Antibody Fv design against a STAS domain protein

This site posed a problem of mixed charge. Acidic and basic side chains lay close together across loops, strands and a helix end, with little hydrophobic surface between them, so a binder had to satisfy polar groups of both signs as it displaced their water. The target was a STAS domain-containing protein from Aquabacterium sp. All structures and binding changes here were predicted by a computational model, and none was observed experimentally.

Target sequence: MTSDYALPAELTIYTIGEVHAQCLNWMKQDQAEHIRLRINAGEVTEVDAAGIQLLLSLSKSLLADHRELQLLSPSTALAAACSALGVDSLLGSPERKGAAQ

Starting design: VH: DVQLQESGPSLVKPSQTLSLTCSVTGDSVTKGRWSWIRKFPGNRLEYMGYVYYNGKTNYNPSLKSRISITRDTSKNQYYLDLNSVTTEDTATYYCANVARGYWGQGTLVTVSA VL: DIVLTQSPATLSVTPGNSVSLSCRASQSIRDDLHWYQQKSHESPRLLIKFANELESGIPSRFSGSGSGTDFTLSINSVETEDFGMYFCQQIYGKTITFGGGTKLEIK

Co-folded model of the target and the binder:
């Protein structure tokens, strides 16, 4: 059984190093088996611009390998942060594959 | 623009090996999954297998003893070898990257004495 | 292997009418289902990815719905260029599989 990774409550400049390492280990365990990787985002209560940049960086890395990131059940805090930064595409459907960059 | 183009023989005799090449332009075979899919007379599609960027392969179990999918990253090509063909292998063969929705034009291969 | 069962096998439709095509999976595949159109003598064309995400360049009369085991492709106001075969494809399992297809033909 492959379990989804869950983002911690705090996704900020103070936690992104640890969260990034956890995400990379989880993705390594997937062994690139899945085209769409799903991360549970329902527990996020605190997020800043650094946290959003981490998610964008992961999404971009996956897209470069013809894969996608999907955030499941994004919390109100995360949704608000994405909206404020103009990156709502992280919340709904993944960005279209191969769209103009 | 990404283009996939199949090339190889259109006629193969039974018991021989069917060998096809997919030439890729506009993207790299070192990224993602690169597949072979065939369409039989009667419009049935069958996934044959893929090669992934790290050399890992996945084959349809029904073909596992006969199929090999390889790549040459320096030529940006990947290949299908299907051994011991019979007339039941007559089909249109497509190279495809299904994650990105890229398909070649297809090449009809007839297996006949 | 994950079996995809498409129904009906053939749909006859007068242009301007709307249709729905069914694809049922033998086990849950979450939303890992794509829809393709294939016209005579053409390569398959991706219409819908991940059950409901319309591919760039595909007309908005096409839409997809469903998750788990039951999926639907809908075509609102069918146009004459829409005839051909429609296939569902799952990418949930290690072995990709296709449905048997639905032929959309003019009535």
């Amino acid at each position: 059984m492959t379990s989804d990774y869950a983002l911690p409550a705090e996704l900020t400049i103070y936690t992104i190093g640890e969260v990034h390492a956890q995400c990379l280990n989880w993705m390594k365990q997937d062994q690139a088996e899945h085209i769409r990787l799903r991360i549970n985002a329902g527990e996020v209560t605190e997020v800043d611009a650094a946290g959003i940049q981490l998610l964008l960086s992961l999404s971009k890395s996956l897209l470069a390998d013809h894969r996608e990131l999907q955030l499941l059940s994004p919390s109100t805090a995360l949704a608000a942060a994405c909206s404020a930064l103009g990156v709502d595409s992280l919340l709904g459907s993944p960005e279209r594959k191969g769209a103009a960059q | 623009d990404v283009q996939l183009q199949e090339s190889g023989p259109s006629l193969v005799k039974p018991s021989q090996t069917l060998s096809l090449t997919c030439s890729v332009t506009g993207d790299s075979v070192t990224k993602g999954r690169w597949s072979w899919i065939r369409k039989f007379p009667g419009n049935r599609l069958e996934y044959m297998g893929y090669v992934y960027y790290n050399g890992k392969t996945n084959y349809n179990p029904s073909l596992k003893s006969r199929i090999s999918i390889t790549r040459d990253t320096s030529k940006n090509q990947y290949y299908l070898d299907l051994n011991s063909v019979t007339t039941e292998d007559t089909a249109t063969y497509y190279c495809a990257n299904v994650a990105r929705g890229y398909w070649g034009q297809g090449t009809l291969v007839t297996v006949s004495a | 292997d994950i079996v995809l069962t498409q129904s009906p096998a053939t749909l006859s439709v007068t242009p301007g009418n709307s249709v729905s095509l069914s694809c049922r999976a033998s086990q849950s595949i979450r939303d890992d289902l794509h829809w393709y159109q294939q016209k005579s003598h053409e390569s398959p064309r991706l219409l819908i990815k991940f059950a409901n995400e319309l591919e760039s360049g595909i007309p908005s009369r096409f839409s997809g719905s469903g998750s788990g085991t039951d999926f639907t492709l809908s075509i609102n106001s069918v146009e004459t260029e829409d005839f051909g075969m429609y296939f569902c494809q799952q990418i949930y399992g290690k072995t990709i599989t296709f449905g048997g297809g639905t032929k959309l033909e003019i009535k």

HC and LC mark the antibody's heavy and light chains, each numbered sequentially, and unmarked residues belong to the target. Each candidate was compared with the working design, the best found up to that point.

Candidate 1. HC Tyr53Ser + HC Arg100Val ranked higher and became the working design. In CDR-H2, HC Tyr53 had rested against Asp65, whereas serine hydrogen-bonded to it, plausibly a better use of a carboxylate. In CDR-H3, valine lay against His66 as arginine had. Neither mutation was tested alone.

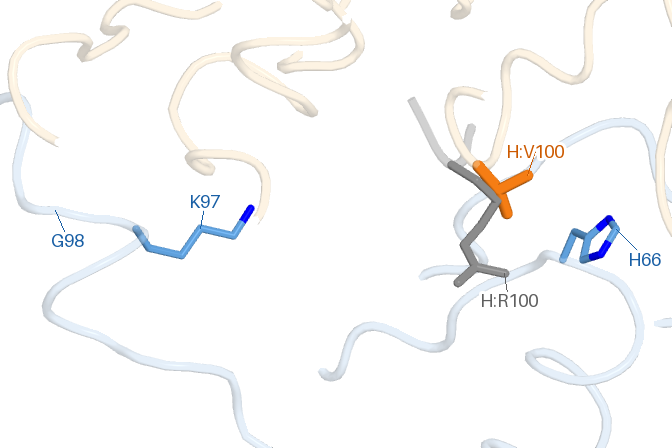
HC Arg100Val near His66, with the old side chain in gray, the new one in orange and target residues in blue, as in all close-ups. Throughout, dashed lines are the polar contacts of just the one model drawn; some don't hold up in repeat predictions, and the text doesn't count them.

Candidate 2. With HC Tyr52Pro + HC Asn97Asp, predicted binding was essentially unchanged, and the working design stayed. Proline gave up the CDR-H2 tyrosine's hydrogen bond to Asp65 and only grazed Ala32, while aspartate in CDR-H3 preserved the bond to His66. A new bond from HC Asn54 to the Gln31 backbone may have compensated.

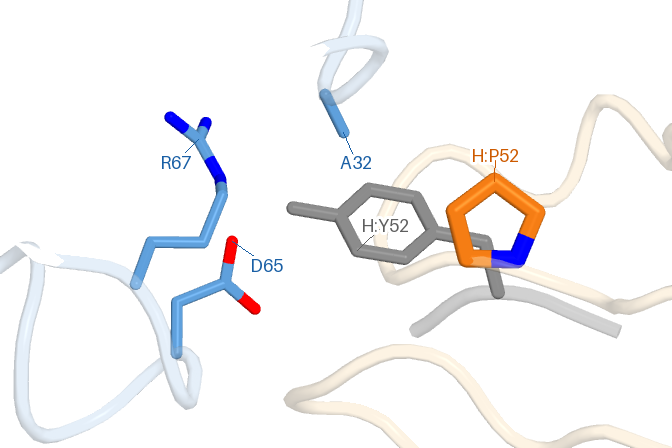
HC Tyr52Pro with Ala32, Asp65 and Arg67.

Candidate 3. HC Gly32Asn + HC Ala99Gly ranked lower and was dropped. The CDR-H1 asparagine added bonding around Asp65 and His66, but glycine in CDR-H3 nearly lost touch with Ile35, and HC Trp34 left His66. The extra polar contacts apparently did not repay the lost packing.

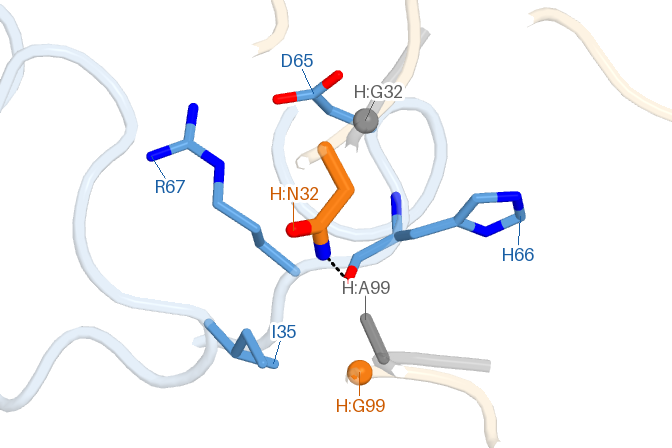
HC Gly32Asn and HC Ala99Gly with Ile35, Asp65, His66 and Arg67.

Candidate 4. HC Asp27Leu + LC Leu54Thr ranked about level and was not kept. In CDR-H1, leucine replaced a hydrogen bond to His66 with nonpolar contact, suggesting that the imidazole accepted either. LC position 54 went from brushing Arg96 to having no stable contact.

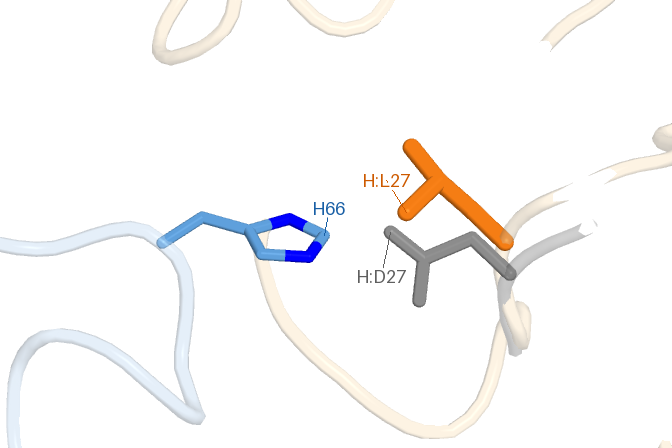
HC Asp27Leu beside His66.

Candidate 5. LC Phe50Tyr + LC Lys94Arg left predicted binding much the same and was not adopted. Although the pose shifted, both mutations conserved their chemistry: the CDR-L2 ring still lay against Arg36, and the CDR-L3 cation still paired with Glu33.

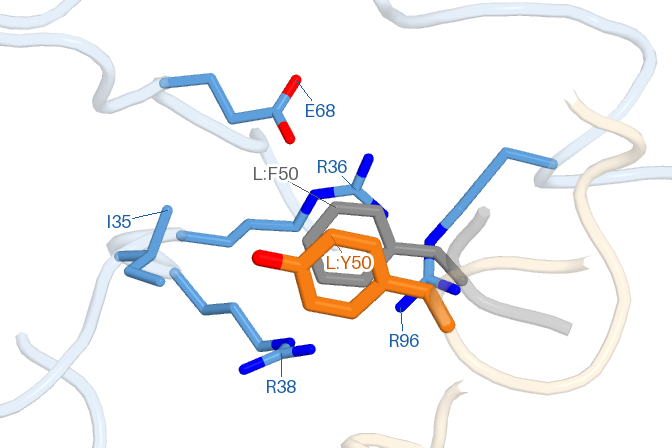
LC Phe50Tyr with Ile35, Arg36, Arg38 and Glu68.

Candidate 6. LC Phe50Tyr + LC Glu53Asn was comparable by the score, so the working design stood. Tyrosine reached Glu68 as well as Arg36. Asparagine, also in CDR-L2, surrendered salt bridges to Arg36 and Arg96 but removed a negative charge near Glu68. That relief, and a new bridge from LC Asp31 to Arg36, may have balanced the loss.

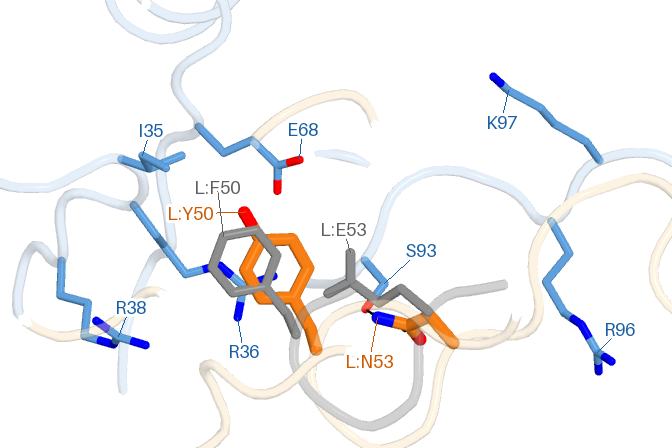
LC Glu53Asn and LC Phe50Tyr with Arg36, Glu68, Ser93 and Arg96.

Candidate 7. For LC Asp32Tyr + LC Phe50Tyr, predicted binding was again about unchanged, and neither was retained. The pose moved as the CDR-L1 salt bridge to Arg38 gave way to ring packing on His34 and Arg38, apparently an even exchange. LC Tyr50 stayed on Arg36.

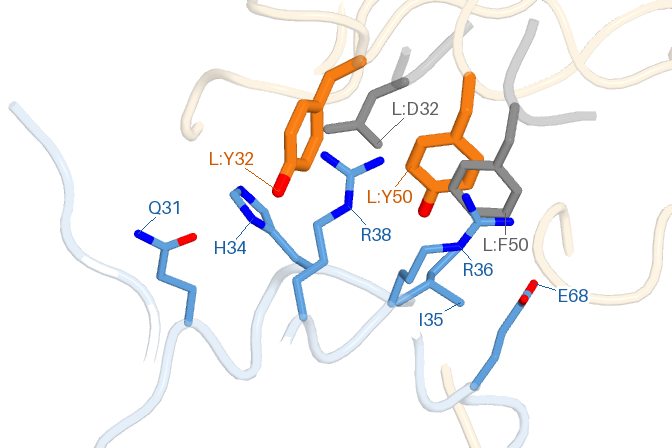
LC Phe50Tyr and LC Asp32Tyr with His34, Arg36 and Arg38.

Candidate 8. HC Lys31Arg + LC Asp31Thr improved predicted binding and became the working design. The CDR-H1 lysine had bonded to His66 only through its backbone. Arginine kept that bond, lay against Ala64 and His66, and hydrogen-bonded to the backbone of Leu63 and Ala64. A guanidinium suits the exposed carbonyls at a helix end, which may explain the gain. However, threonine in CDR-L1 simultaneously turned a salt bridge with Arg38 into a hydrogen bond, so the credit could not be divided.

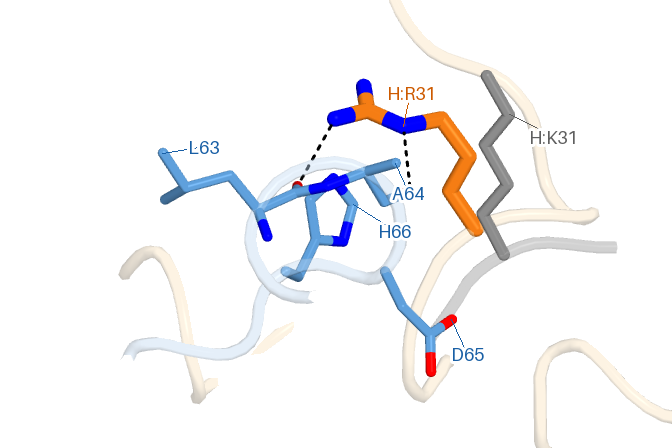
HC Lys31Arg with Leu63, Ala64, Asp65 and His66.

Candidate 9. HC Arg33Phe + LC Ile91Val ranked about the same and was set aside. In CDR-H1, phenylalanine traded hydrogen bonds to the Ala32 and Glu33 backbone for packing on Ala32 and Arg67, while HC Tyr50 picked up a bond to Ala32. The CDR-L3 valine still met Ile35. The lost contacts thus seemed to have found substitutes.

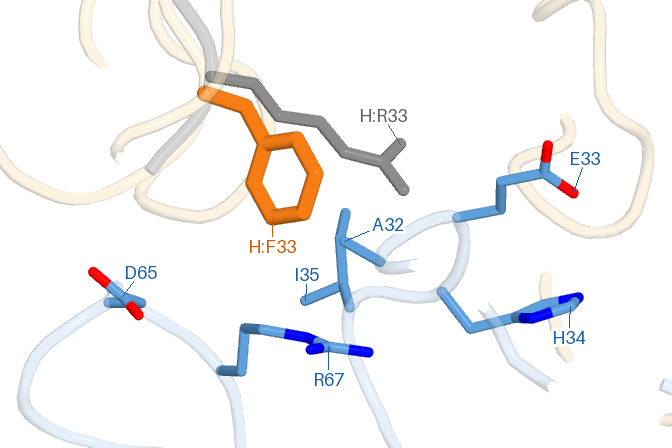
HC Arg33Phe with Ala32, Glu33 and Arg67.

Candidate 10. LC Lys49Arg + LC Phe50Trp was superior by the score and was carried forward. The framework arginine maintained the salt bridge to Glu68. Phenylalanine had covered Ile35 and Arg36, and tryptophan extended to Glu68, although LC Ile91 lost contact with Ile35. A broad indole plausibly suited this mix of aliphatic and charged surface, but its effect was not isolated.

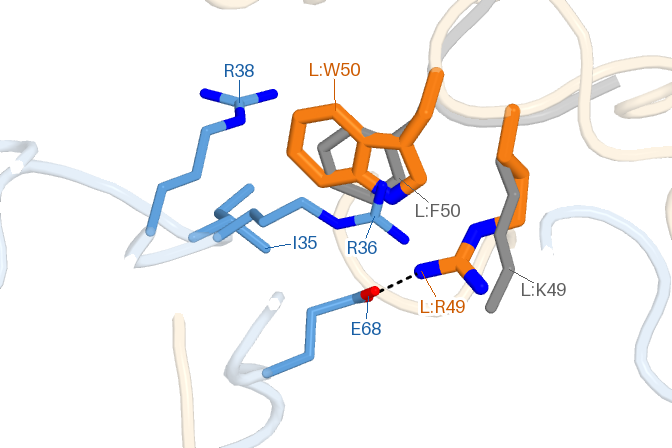
LC Phe50Trp and LC Lys49Arg with Ile35, Arg36, Arg38 and Glu68.

Candidate 11. Predicted binding was weaker with HC Asn97Tyr + LC Arg30Tyr, which was discarded. HC Tyr97 still bonded to His66, but HC Trp34 and HC Val100 lost their packing there, perhaps through crowding. In CDR-L1, tyrosine rested on Arg38 and removed a like-charge clash with it, at the cost of the salt bridge to Asp4.

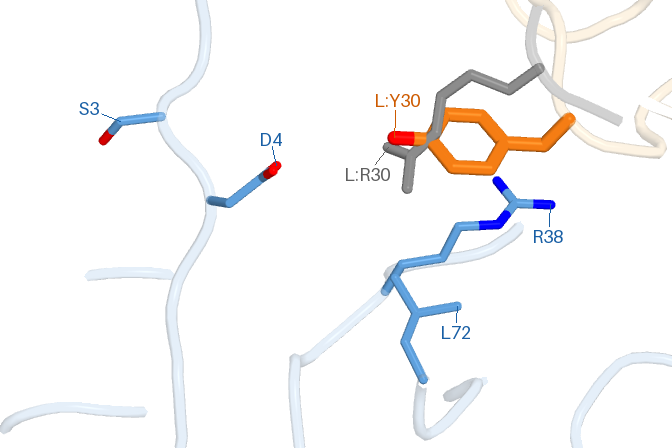
LC Arg30Tyr with Asp4, Arg38 and Leu72.

Candidate 12. HC Asp27Tyr + HC Arg31Thr ranked far lower and was rejected. Tyrosine retained a hydrogen bond to His66, but the short threonine lost the bonds to Leu63, Ala64 and His66, and HC Trp34 also left His66. Since HC position 27 had tolerated leucine, losing the arginine was the likelier cause.

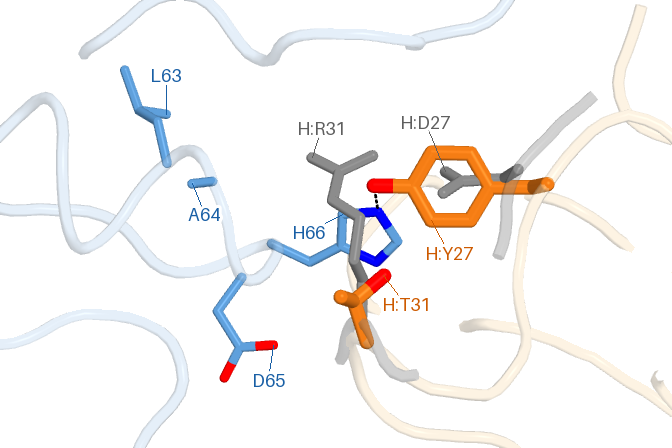
HC Arg31Thr and HC Asp27Tyr with Leu63, Ala64, Asp65 and His66.

Candidate 13. HC Gly32Arg + HC Ser53Asn greatly reduced predicted binding and was not kept. Both original residues had hydrogen-bonded to Asp65, glycine through its backbone. The model could not place this candidate reliably, so no new contacts explained the result, and crowding around Asp65 remained a conjecture.

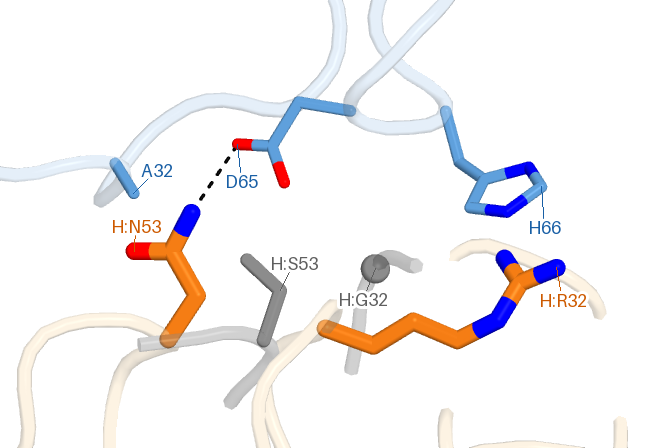
HC Gly32Arg and HC Ser53Asn with Ala32, Asp65 and His66.

Candidate 14. HC Arg33Asn + LC Glu53Gln was inferior by the score and was dropped. Asparagine lost the bonds to the Ala32 and Glu33 backbone, and glutamine lost the bridge to Arg36. Both positions had tolerated changes before, so the missing compensation may have mattered: unlike phenylalanine, asparagine supplied little packing. HC Tyr52 also lost its bond to Asp65.

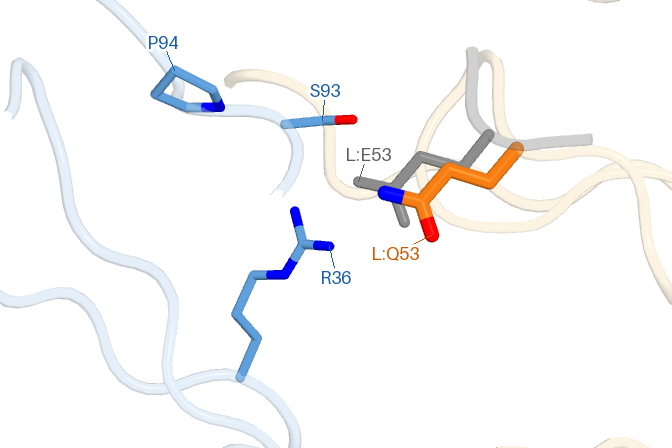
LC Glu53Gln with Arg36, Ser93 and Pro94.

Candidate 15. HC Asp27Pro + LC Arg30Tyr ranked lower, leaving the working design in place. Proline made no lasting contact with His66, and HC Arg31 lost its hydrogen bonds to the target, possibly because CDR-H1 was reshaped. Tyrosine again exchanged the Asp4 salt bridge for packing on Arg38.

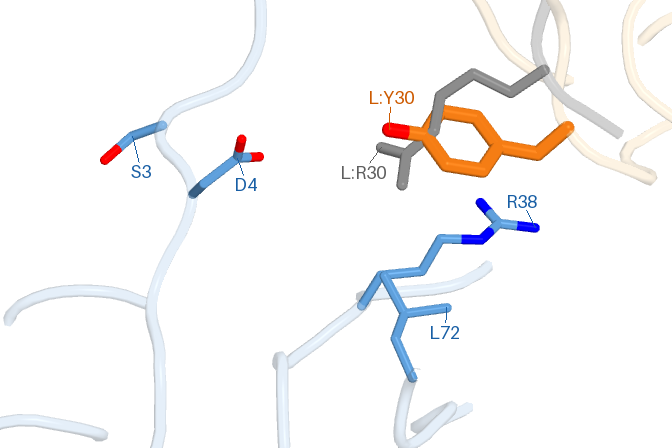
LC Arg30Tyr with Ser3, Asp4 and Arg38.

Candidate 16. With HC Ala99Gly + LC Arg30Lys, predicted binding was reduced, and the pair was rejected. Glycine again nearly vacated Ile35, and HC Trp34 and HC Asn97 lost their contacts with His66. Lysine kept the charge but missed Asp4 and only brushed Thr2, suggesting that this bridge needed arginine's geometry.

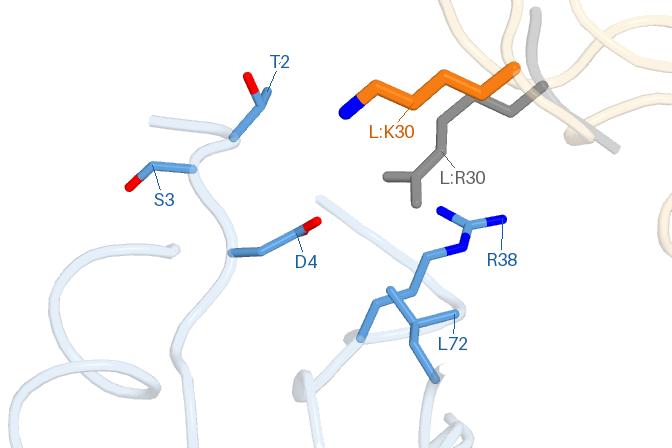
LC Arg30Lys with Thr2, Asp4 and Arg38.

Candidate 17. HC Val100Arg + LC Tyr92Trp ranked about level and was not adopted. The restored arginine lay against His66 as valine had, hinting that serine mattered more in candidate 1. The CDR-L3 tryptophan gained a backbone bond to His34, which tyrosine had only skimmed, perhaps offsetting the loss of HC Arg31's bonds to Leu63 and Ala64.

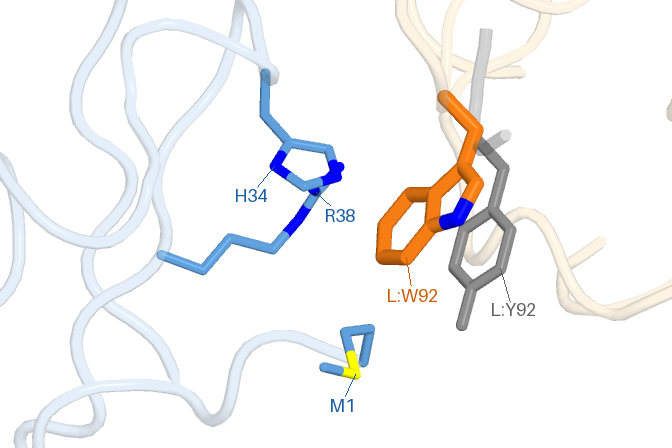
LC Tyr92Trp with Met1, His34 and Arg38.

Candidate 10 was the best design overall, carrying HC Lys31Arg + HC Tyr53Ser + HC Arg100Val + LC Asp31Thr + LC Lys49Arg + LC Phe50Trp. It ranked far higher than the start, and its predicted interface was moderately confident.

Final design: VH: DVQLQESGPSLVKPSQTLSLTCSVTGDSVTRGRWSWIRKFPGNRLEYMGYVYSNGKTNYNPSLKSRISITRDTSKNQYYLDLNSVTTEDTATYYCANVAVGYWGQGTLVTVSA VL: DIVLTQSPATLSVTPGNSVSLSCRASQSIRTDLHWYQQKSHESPRLLIRWANELESGIPSRFSGSGSGTDFTLSINSVETEDFGMYFCQQIYGKTITFGGGTKLEIK

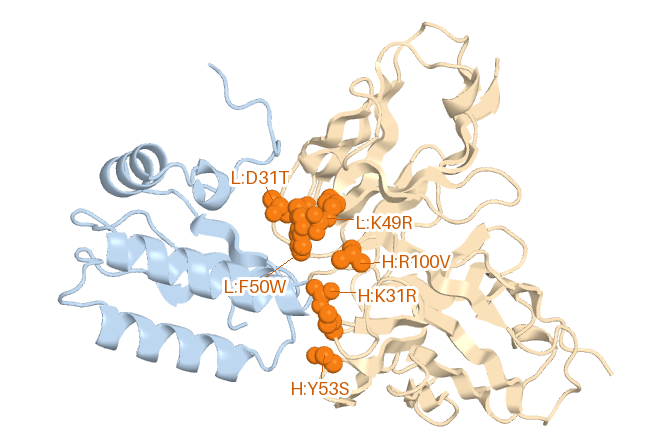
The final complex, with the target in pale blue, the binder in pale orange and side chains that differ from the start as orange spheres.

Overall, the predictions favored a heavy chain gathered around the helix end and His66. That meant arginine at HC 31 for the Leu63 and Ala64 backbone, glycine at HC 32 and serine at HC 53 for Asp65, and alanine at HC 99 against Ile35. His66 was served by HC Trp34, HC Val100 and hydrogen-bonding side chains at HC 27 and HC 97. On the light chain, they favored arginine at LC 30 for Asp4, a cation at LC 49 for Glu68, and tryptophan at LC 50 across Ile35, Arg36 and Glu68.

Polar contacts from HC 27, HC 33, HC 52, LC 32 and LC 53 appeared replaceable when other contacts compensated. The predictions argued against enlarging HC Gly32, shortening HC Arg31, removing the methyl of HC Ala99 or replacing LC Arg30, and more tentatively against proline at HC 27 or tyrosine at HC 97. Because every candidate changed two residues, these preferences remained inferences.